# A nanobody against a bacterial YCII-related protein

A surface that mixes small alanines with long, charged side chains poses an awkward chemical problem. Methyl groups offer a binder little to grip, while glutamate, arginine and lysine are costly to take out of water unless they find polar partners. The site on this target, a bacterial YCII-related domain-containing protein, had that mixed character.

Target sequence: MFIVSITYTAPLEAIDAALPDHVAFLDRHYAAGVFIASGRKVPRTGGVILAAAASREALSALLAEDPFSRKGLATYQVEEFIPSKSSPDIRKFFDAGK

Starting nanobody (VHH): QVQLQESGGGLVQPGGSLRLSCAASGFEFSEYIMYWVRQAPEKGLEWVSTITGDGRYKYYKDSVKGRFTVSRDNAKNTLYLQMNSLKPEDAAQYYCAKHSRGLALTSGEFASRGQGTQVTVSS

Predicted complex (target, then binder):
């Protein structure tokens, strides 16, 4: 399991122009079961993605297809963790196959 | 139950080509992301390639880009890896794997894989 921290390196106007394509990228990987959840940082300096992938390298290859990455609008920091505990209400999202 | 069987490995010279196959059963193959991974002697499991369920998106480890091509035939429940311009560093046991949230190559968790097929590259 991975936490992806996206940090914008471009003005918000450029981010907003690319946002529809970025959302389409996210939606493909939600459907595939790779992305579990994501959200915008507060303040609006980037985003966070909770992801399941085979390895850090496999995830990095996938993230390179993000329109924000392809257009040089953001940088990515990735933390790997092994999910050992969760609240009961969200446990299914860590154990669900696909 | 999930079953995966790799084939098509062998001995080739540097610069040679091989085509690996992975026969899948026991799950809805077309709905799942599939991986190719490899393990060289005395090394951990290494990610090689990813393909989405519908086959539209493909991803590769940098050292194999332009040389390897992943594909799938969902009508035949079969995953493929075309390996061209093989190098000695590509020698490994190759496995296919079904995507799951429990799959973690770093920790050695690799429950949904086959027996593997050996690729040997010698001059």
């Amino acid at each position: 399991m991975f936490i992806v921290s996206i940090t914008y390196t471009a003005p918000l106007e450029a981010i907003d122009a690319a946002l529809p394509d970025h959302v389409a990228f996210l939606d493909r990987h939600y459907a595939a079961g790779v992305f579990i959840a994501s959200g915008r940082k507060v303040p609006r300096t980037g985003g966070v993605i909770l992801a399941a992938a085979a390895s850090r390298e496999a995830l990095s290859a996938l993230l390179a297809e993000d329109p924000f990455s392809r257009k040089g609008l953001a940088t990515y920091q990735v933390e790997e963790f092994i999910p050992s505990k969760s609240s009961p209400d969200i446990r299914k999202f860590f154990d669900a196959g696909k | 139950q999930v079953q995966l069987q790799e084939s098509g490995g062998g001995l080739v010279q540097p610069g040679g080509s091989l085509r690996l196959s992975c026969a899948a059963s026991g799950f809805e193959f077309s709905e799942y992301i599939m991986y190719w991974v490899r393990q060289a002697p005395e090394k951990g499991l290494e990610w090689v390639s990813t393909i989405t369920g519908d086959g539209r998106y493909k991803y590769y480890k940098d050292s194999v880009k332009g040389r390897f091509t992943v594909s799938r035939d969902n009508a035949k429940n079969t995953l493929y890896l075309q390996m061209n311009s093989l190098k000695p560093e590509d020698a490994a046991q190759y496995y296919c794997a079904k995507h799951s949230r429990g799959l973690a190559l770093t920790s050695g968790e690799f429950a949904s894989r086959g027996q593997g097929t050996q690729v040997t590259v010698s001059s």

All structures and effects on binding described here were predicted by computation, and none was measured at the bench. Residues are numbered sequentially along each chain, not by an antibody scheme, and belong to the binder unless assigned to the target. Each mutant was made from, and compared with, the best design up to that point, called the parent sequence.

## The three binding loops

The starting nanobody could not be placed on the target with confidence. The first mutant, with Tyr32Leu and Tyr35Asn in CDR1 and Arg101Gln and Leu105Asp in CDR3, ranked lower. It gave up two aromatic rings and made CDR3 more negative, but its placement was also uncertain, so no contact could explain the result.

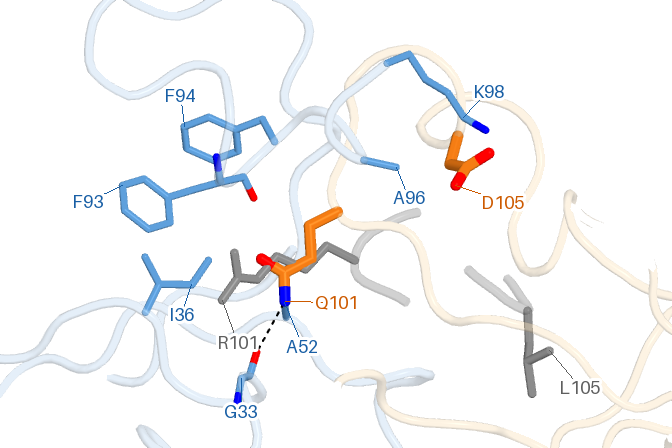
Arg101Gln and Leu105Asp, with old side chains in gray, new ones in orange, and target residues including Ile36, Ala52 and Phe93 in blue. These views use one predicted model apiece and draw its polar contacts as dashes; the text counts only contacts that most of the models share.

Ile33Leu, Leu103Phe and Ser107Gly together were computed to be unfavorable. These changes moved a branch point in CDR1, added a ring to CDR3 and probably loosened that loop's backbone. No dependable binding geometry emerged.

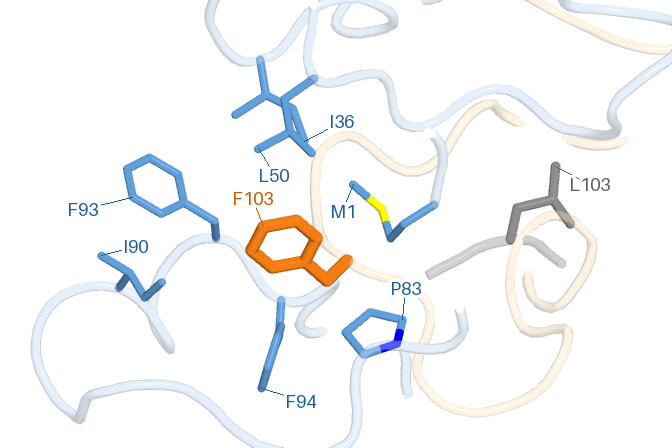
Leu103Phe among target Met1, Ile36, Phe93 and Phe94, with the old binder laid onto the new pose.

A mutant spanning all three loops, Glu31Ile, Tyr57Met, Ala104Met and Ser107Thr, was expected to reduce affinity. It brought more aliphatic surface, yet the orientation of the nanobody stayed unresolved.

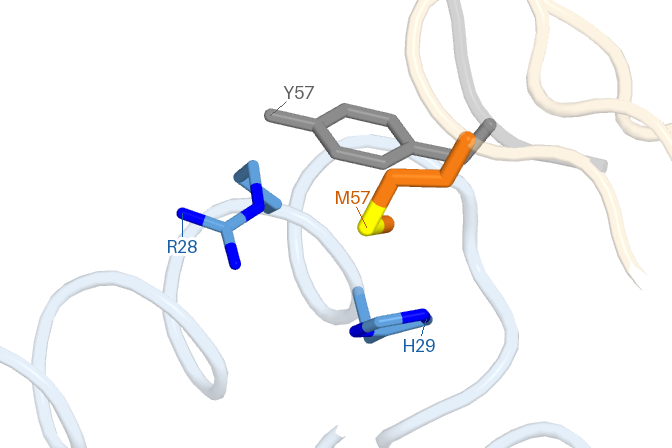
Tyr57Met with target Arg28 and His29.

The combination of Tyr32Ser, Tyr35Trp, Tyr57Gln and Tyr59Thr ranked below the parent sequence. Three tyrosines became smaller polar residues and a fourth became a bulkier aromatic, again without a complex reliable enough to interpret.

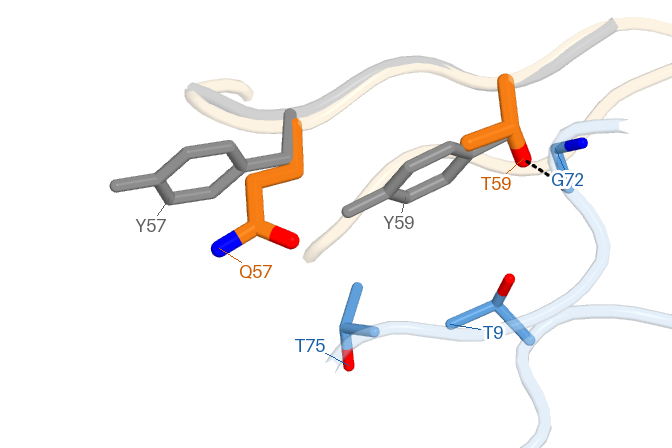
Tyr59Thr and Tyr57Gln with target Thr9, Gly72 and Thr75, the old binder superimposed on the new pose.

With Tyr59Leu, His99Phe and Arg101Trp, the computed effect was unfavorable. Large aromatic side chains often anchor an interface, but this mutant found no well-defined position on the target. The starting design remained the parent sequence.

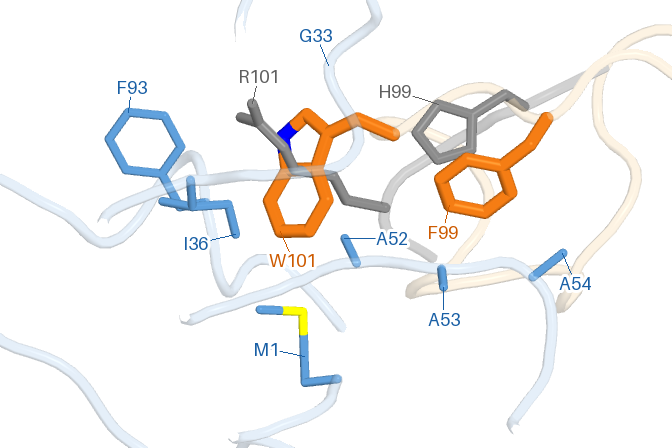
Arg101Trp and His99Phe with target Gly33, Ile36, Ala52 and Phe93.

The mutant carrying Ile33Leu, Leu103Phe and Thr106Ser ranked far higher, and an interpretable interface appeared. Phe103 lay against target Ala54, Ser106 formed a hydrogen bond with target Glu80, and Leu33 grazed target Ala32 and Val34. A flat ring can cover an exposed methyl group, and a hydroxyl is a natural partner for a carboxylate.

Ile33Leu and Leu103Phe had already been tried alongside Ser107Gly, so the difference between those two mutants lay at positions 106 and 107. The new hydrogen bond suggested a role for Ser106, although keeping Ser107 may also have mattered. All three changes were carried forward.

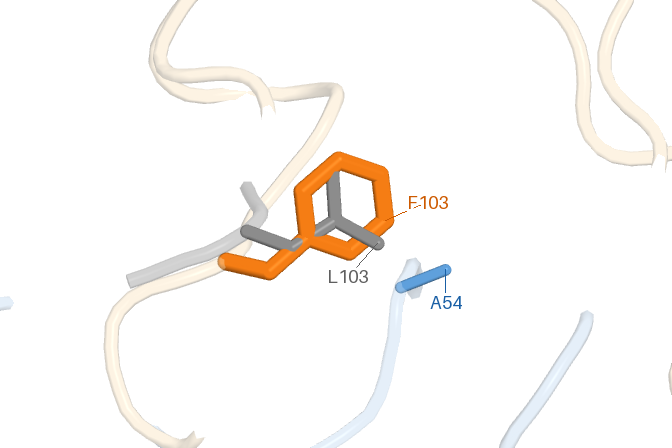
Leu103Phe with target Ala54.

## Binder Arg101 and the surrounding loop residues

Leu33Val, Arg101Gln, Gly102His and Ser107Asn were together expected to reduce affinity sharply. In the parent sequence, Arg101 rested against target Ile36, Ala52 and Phe93, a reminder that arginine has a long hydrocarbon stem as well as a charge. The other three positions made only glancing contacts. The mutant could no longer be placed reliably, perhaps in part because glutamine offered less reach, though any of the four changes could have contributed.

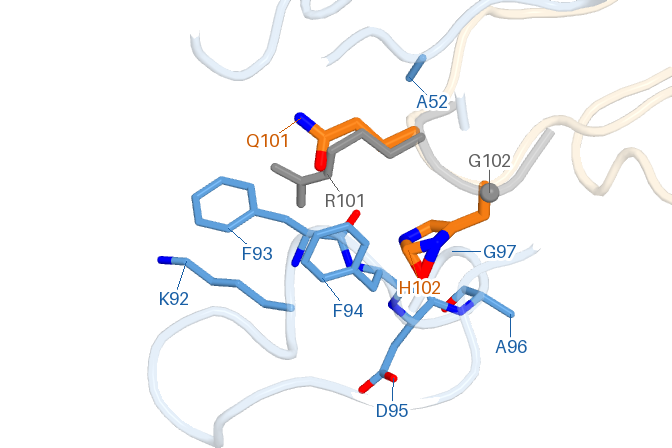
Arg101Gln and Gly102His with target Ala52 and the target segment from Lys92 to Gly97.

The set Tyr35Arg, Tyr57His, Arg101Lys and Ser106Asp ranked far lower, and the binding geometry became uncertain. Every one of these positions had been in use. Besides the Arg101 contacts, Tyr35 had covered target Ala54 and hydrogen-bonded to its backbone, Tyr57 had leaned on target Arg28, and Ser106 had bonded to target Glu80. In that arrangement Asp106 would have put two carboxylates side by side, one plausible source of the loss.

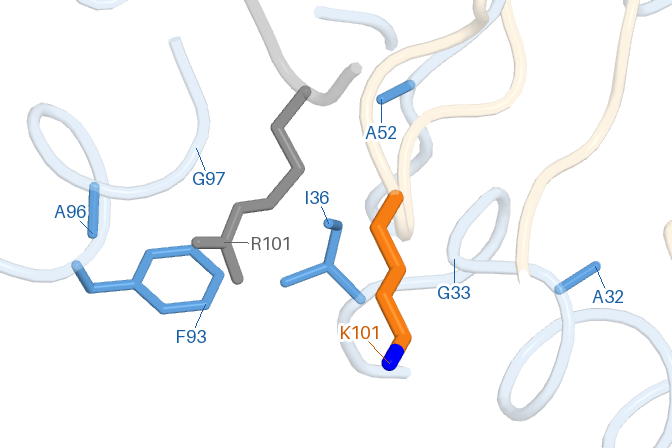
Arg101Lys with target Ile36, Ala52 and Phe93, the mutant laid onto the earlier design's pose.

Leu33Phe, Tyr35Trp, Gly102His and Phe110Ile were computed to be unfavorable as a group, although several contacts grew. Phe33 packed against target His29, Ala32 and Val34. His102 hydrogen-bonded to the backbone of target Phe94 and Ala96 and lay against target Asp95, while position 110 made no consistent contact before or after.

On the other side of the balance, Trp35 covered target Ala53 and Ala54 but lacked the tyrosine's hydrogen bond, and Arg101 came away from target Ala52. Those losses may have outweighed the gains.

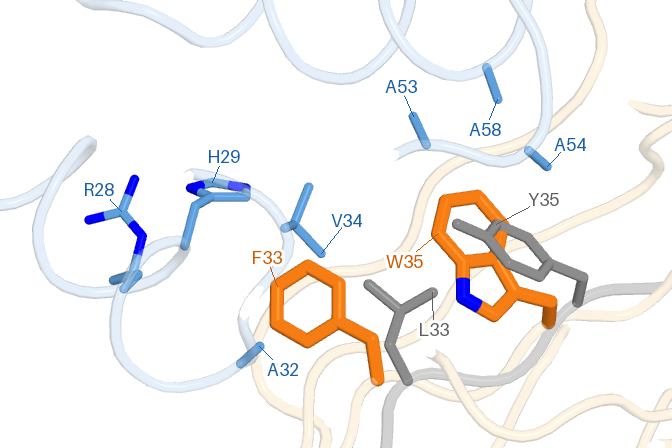
Tyr35Trp and Leu33Phe with target His29, Ala32, Val34, Ala53 and Ala54.

Combining Gly53Lys, Arg101Pro, Ala104Asn and Phe110Leu gave a mutant that ranked lower. Of the arginine's three packing partners, Pro101 kept only target Phe93. Lys53 and Asn104 merely brushed the target, and Leu110 had no lasting contact. Leu33 settled more closely on target Ala32, but Tyr35 lost its hydrogen bond to the backbone of target Ala54. That bond and some packing at position 101 had now disappeared in two successive mutants, suggesting that one or both were valuable.

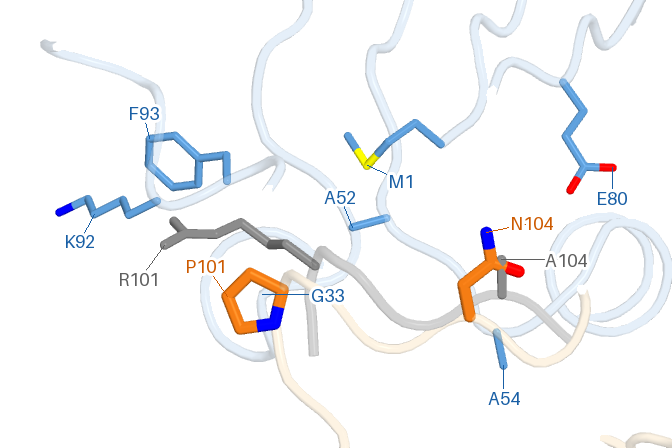
Arg101Pro and Ala104Asn with target Met1, Ala54, Glu80 and Phe93.

For Leu33Val, Tyr59Ile, Ser100Asp and Ser107Phe, the computed effect was strongly unfavorable, and no trustworthy placement remained. Tyr59 had stretched across target Ala61, Leu62 and Glu65, a helical surface that isoleucine would probably cover less well. Ser100 and Ser107 had only skimmed target Gly97 and Ile82, respectively, but a lightly engaged position may still have no room for a charge or a ring.

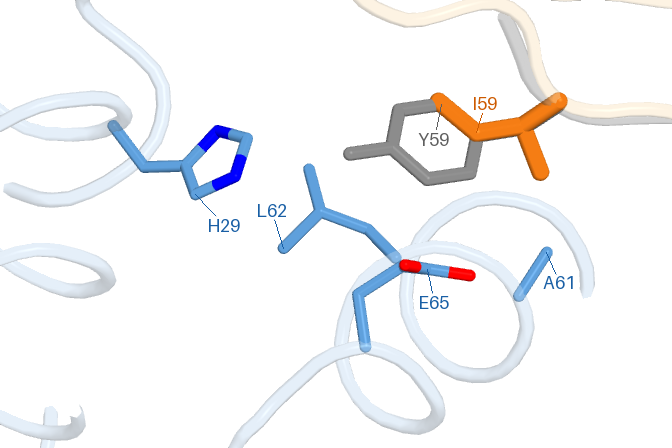
Tyr59Ile with target His29, Ala61, Leu62 and Glu65, the mutant superimposed on the earlier design's pose.

## The target's C-terminal segment

The single change Gly102Leu was expected to enhance affinity. Glycine had made only faint contact with target Gly97, whereas leucine packed against target Phe94. Nearby, Tyr32 gained contact with target Lys98, and Arg101 formed a main-chain hydrogen bond with that same lysine while giving up its packing on target Ala52.

Here the credit belonged to one change, most likely because a branched aliphatic side chain shielded the phenyl ring from water. Histidine had appeared at this position only among other changes, so it could not be compared directly. Leu102 entered the parent sequence.

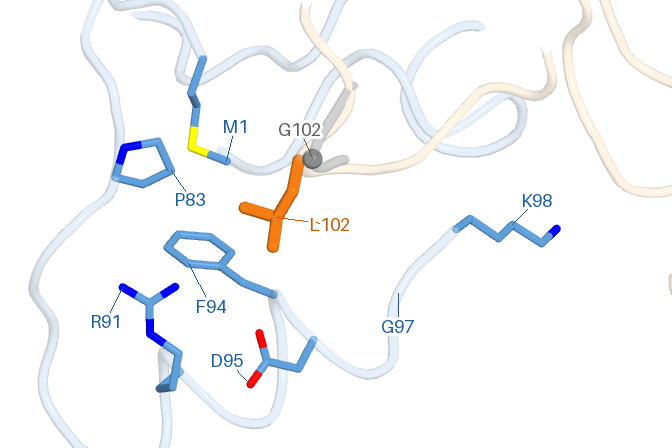
Gly102Leu with target Pro83, Phe94, Gly97 and Lys98.

Glu31Gln left the ranking essentially unchanged. Both side chains just reached target Lys98, so the negative charge apparently contributed little at this edge of the interface. Glu31 was retained.

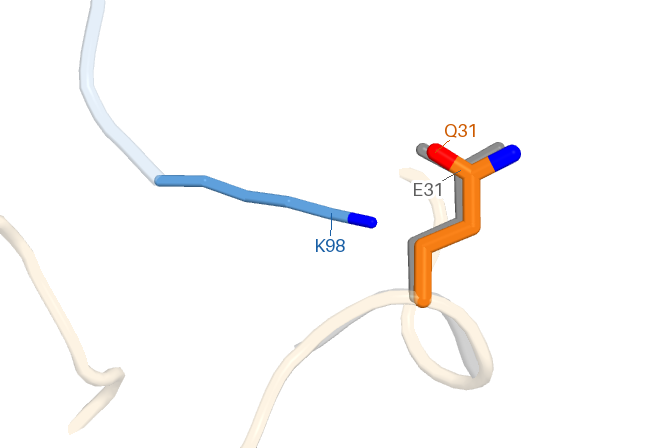
Glu31Gln with target Lys98.

## CDR2 and the middle of CDR3

The mutant with Tyr57Leu, Lys58Thr, Ser100Gly and Ala104Thr ranked higher. Leu57 kept the tyrosine's contact with target Arg28 and added target His29. Where Ala104 had lightly touched target Ala53, Ala54 and Glu80, Thr104 hydrogen-bonded to the glutamate, giving it a second hydroxyl partner alongside Ser106.

Position 58 made no persistent contact in either form, Gly100 grazed target Ala52 and Lys98 as serine had, and Arg101 lost its main-chain bond to target Lys98. The contacts pointed to Leu57 and Thr104 as the likely contributors, although neither was tested alone. All four changes were kept.

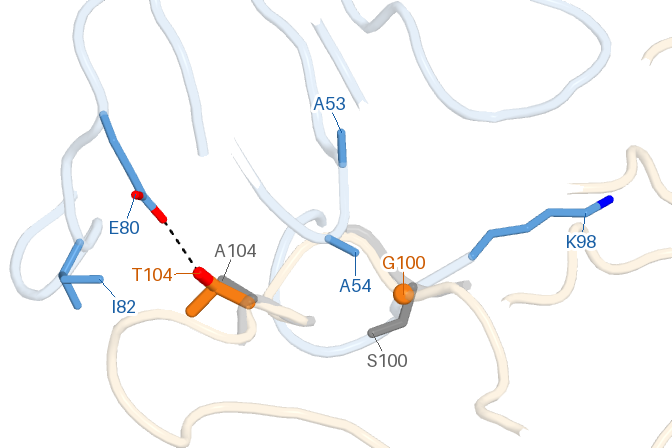
Ala104Thr and Ser100Gly with target Ala53, Ala54, Glu80, Ile82 and Lys98.

Arg101Leu, Leu102Ala and Thr104Lys were expected to reduce affinity. In the parent sequence, Arg101 now hydrogen-bonded to the backbone of target Phe93. Leu101 lacked that bond but looked well accommodated, lying against target Ile36, Phe93, Phe94 and Lys98 and making a main-chain bond to the last.

The cost may therefore have arisen elsewhere. Ala102 lost the leucine's hold on target Pro83 and Phe94, and Tyr32 no longer packed against target Lys98. Lys104, despite its complementary charge, made only marginal contact with target Glu80 in place of the threonine's hydrogen bond.

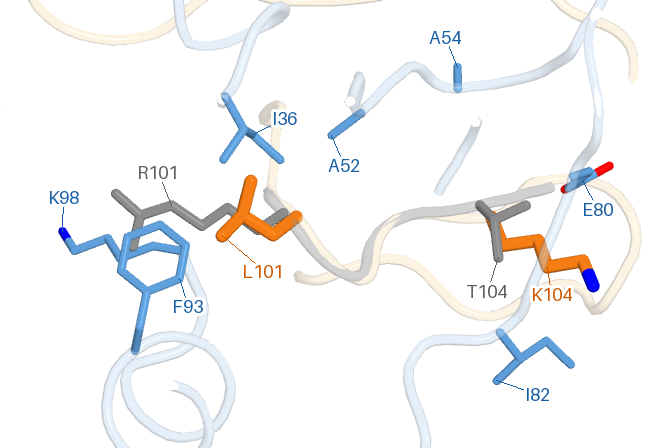
Arg101Leu and Thr104Lys with target Ile36, Glu80, Phe93 and Lys98.

Arg56Lys, Leu57Tyr, Gly100Asp and Leu102Gly produced a mutant that ranked below the parent sequence. Neither residue at position 56 engaged the target steadily, and Asp100 only skimmed target Ala96 and Gly97. The two reversions offered a likelier explanation: Tyr57 gave up target His29, and Gly102 gave up target Pro83 and Phe94. Arg101 regained its packing on target Ile36 and Ala52, apparently without making up the difference.

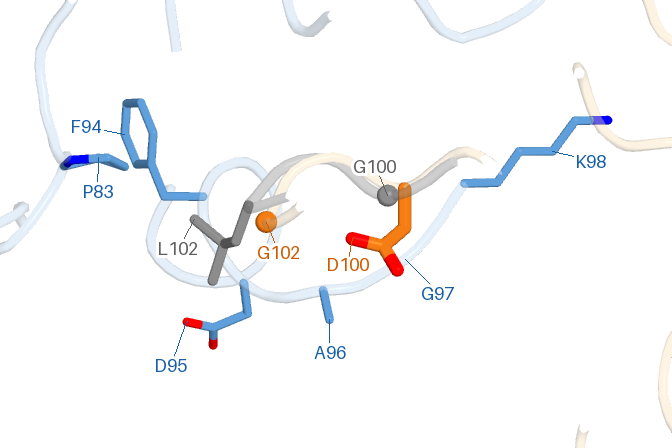
Leu102Gly and Gly100Asp with target Pro83 and the target segment from Phe94 to Lys98.

Together, Leu33Ile, Leu102Gly, Phe103Leu and Thr104Ala were computed to be highly unfavorable. Ile33 packed against target Val34 and Leu103 still covered target Ala54, but Gly102 had no stable contact and Ala104 could not hydrogen-bond to target Glu80.

The disturbance also reached unchanged residues. Tyr32 lost its packing on target Lys98, while His99 and Arg101 lost their bonds to the backbone of target Gly33 and Phe93, respectively. Arg101 lay against target Asp95 and close to the like charge of target Arg91. Removing two neighboring anchors at once may have let CDR3 shift as a whole.

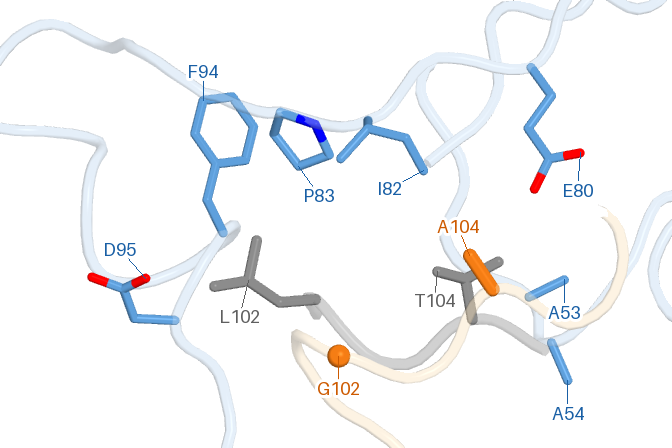
Thr104Ala and Leu102Gly with target Ala54, Glu80, Pro83 and Phe94.

## The whole interface

The best design carried Ile33Leu, Tyr57Leu, Lys58Thr, Ser100Gly, Gly102Leu, Leu103Phe, Ala104Thr and Thr106Ser. It ranked far higher than the starting nanobody, and its interface was predicted with confidence.

Final sequence: QVQLQESGGGLVQPGGSLRLSCAASGFEFSEYLMYWVRQAPEKGLEWVSTITGDGRLTYYKDSVKGRFTVSRDNAKNTLYLQMNSLKPEDAAQYYCAKHGRLFTLSSGEFASRGQGTQVTVSS

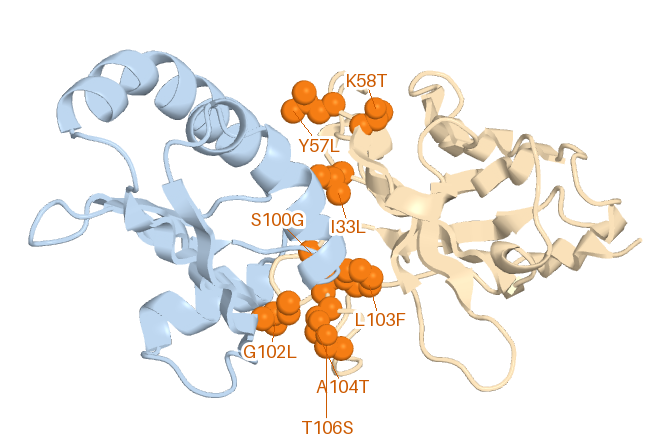
The final complex, with the target in pale blue, the binder in pale orange, and side chains that differ from the start as orange spheres.

The predictions favored a CDR3 that combined hydrophobic cover with small hydrogen-bonding side chains. Leucine at 102, against target Pro83 and Phe94, had the most direct support. Phe103 and Leu105 covered target Ala54, with Leu105 also pairing with it backbone to backbone, while Thr104 and Ser106 supplied hydroxyls for target Glu80. Tyr35, His99 and Arg101 combined packing with hydrogen bonds to the target backbone at Ala54, Gly33 and Phe93, respectively.

Around that center, the favored design set Leu57 against target Arg28 and His29, Thr52 against target Ala32, and Tyr32 against target Lys98. Tyr59 covered target Ala61 and Leu62 and hydrogen-bonded to target His29. The framework took part too, with Trp47 on target Glu57, Ala58 and Ala61, and Lys61 in a salt bridge with target Glu57.

The predictions disfavored mutants that shrank residue 102, removed the hydroxyl at 104, put an acid at 100 or 106, or replaced Tyr35, Tyr59 or Arg101, although each of these changes came with others. Overall, they favored a binder that covered the target's nonpolar patches while preserving its hydrogen bonds to the target's backbone and Glu80.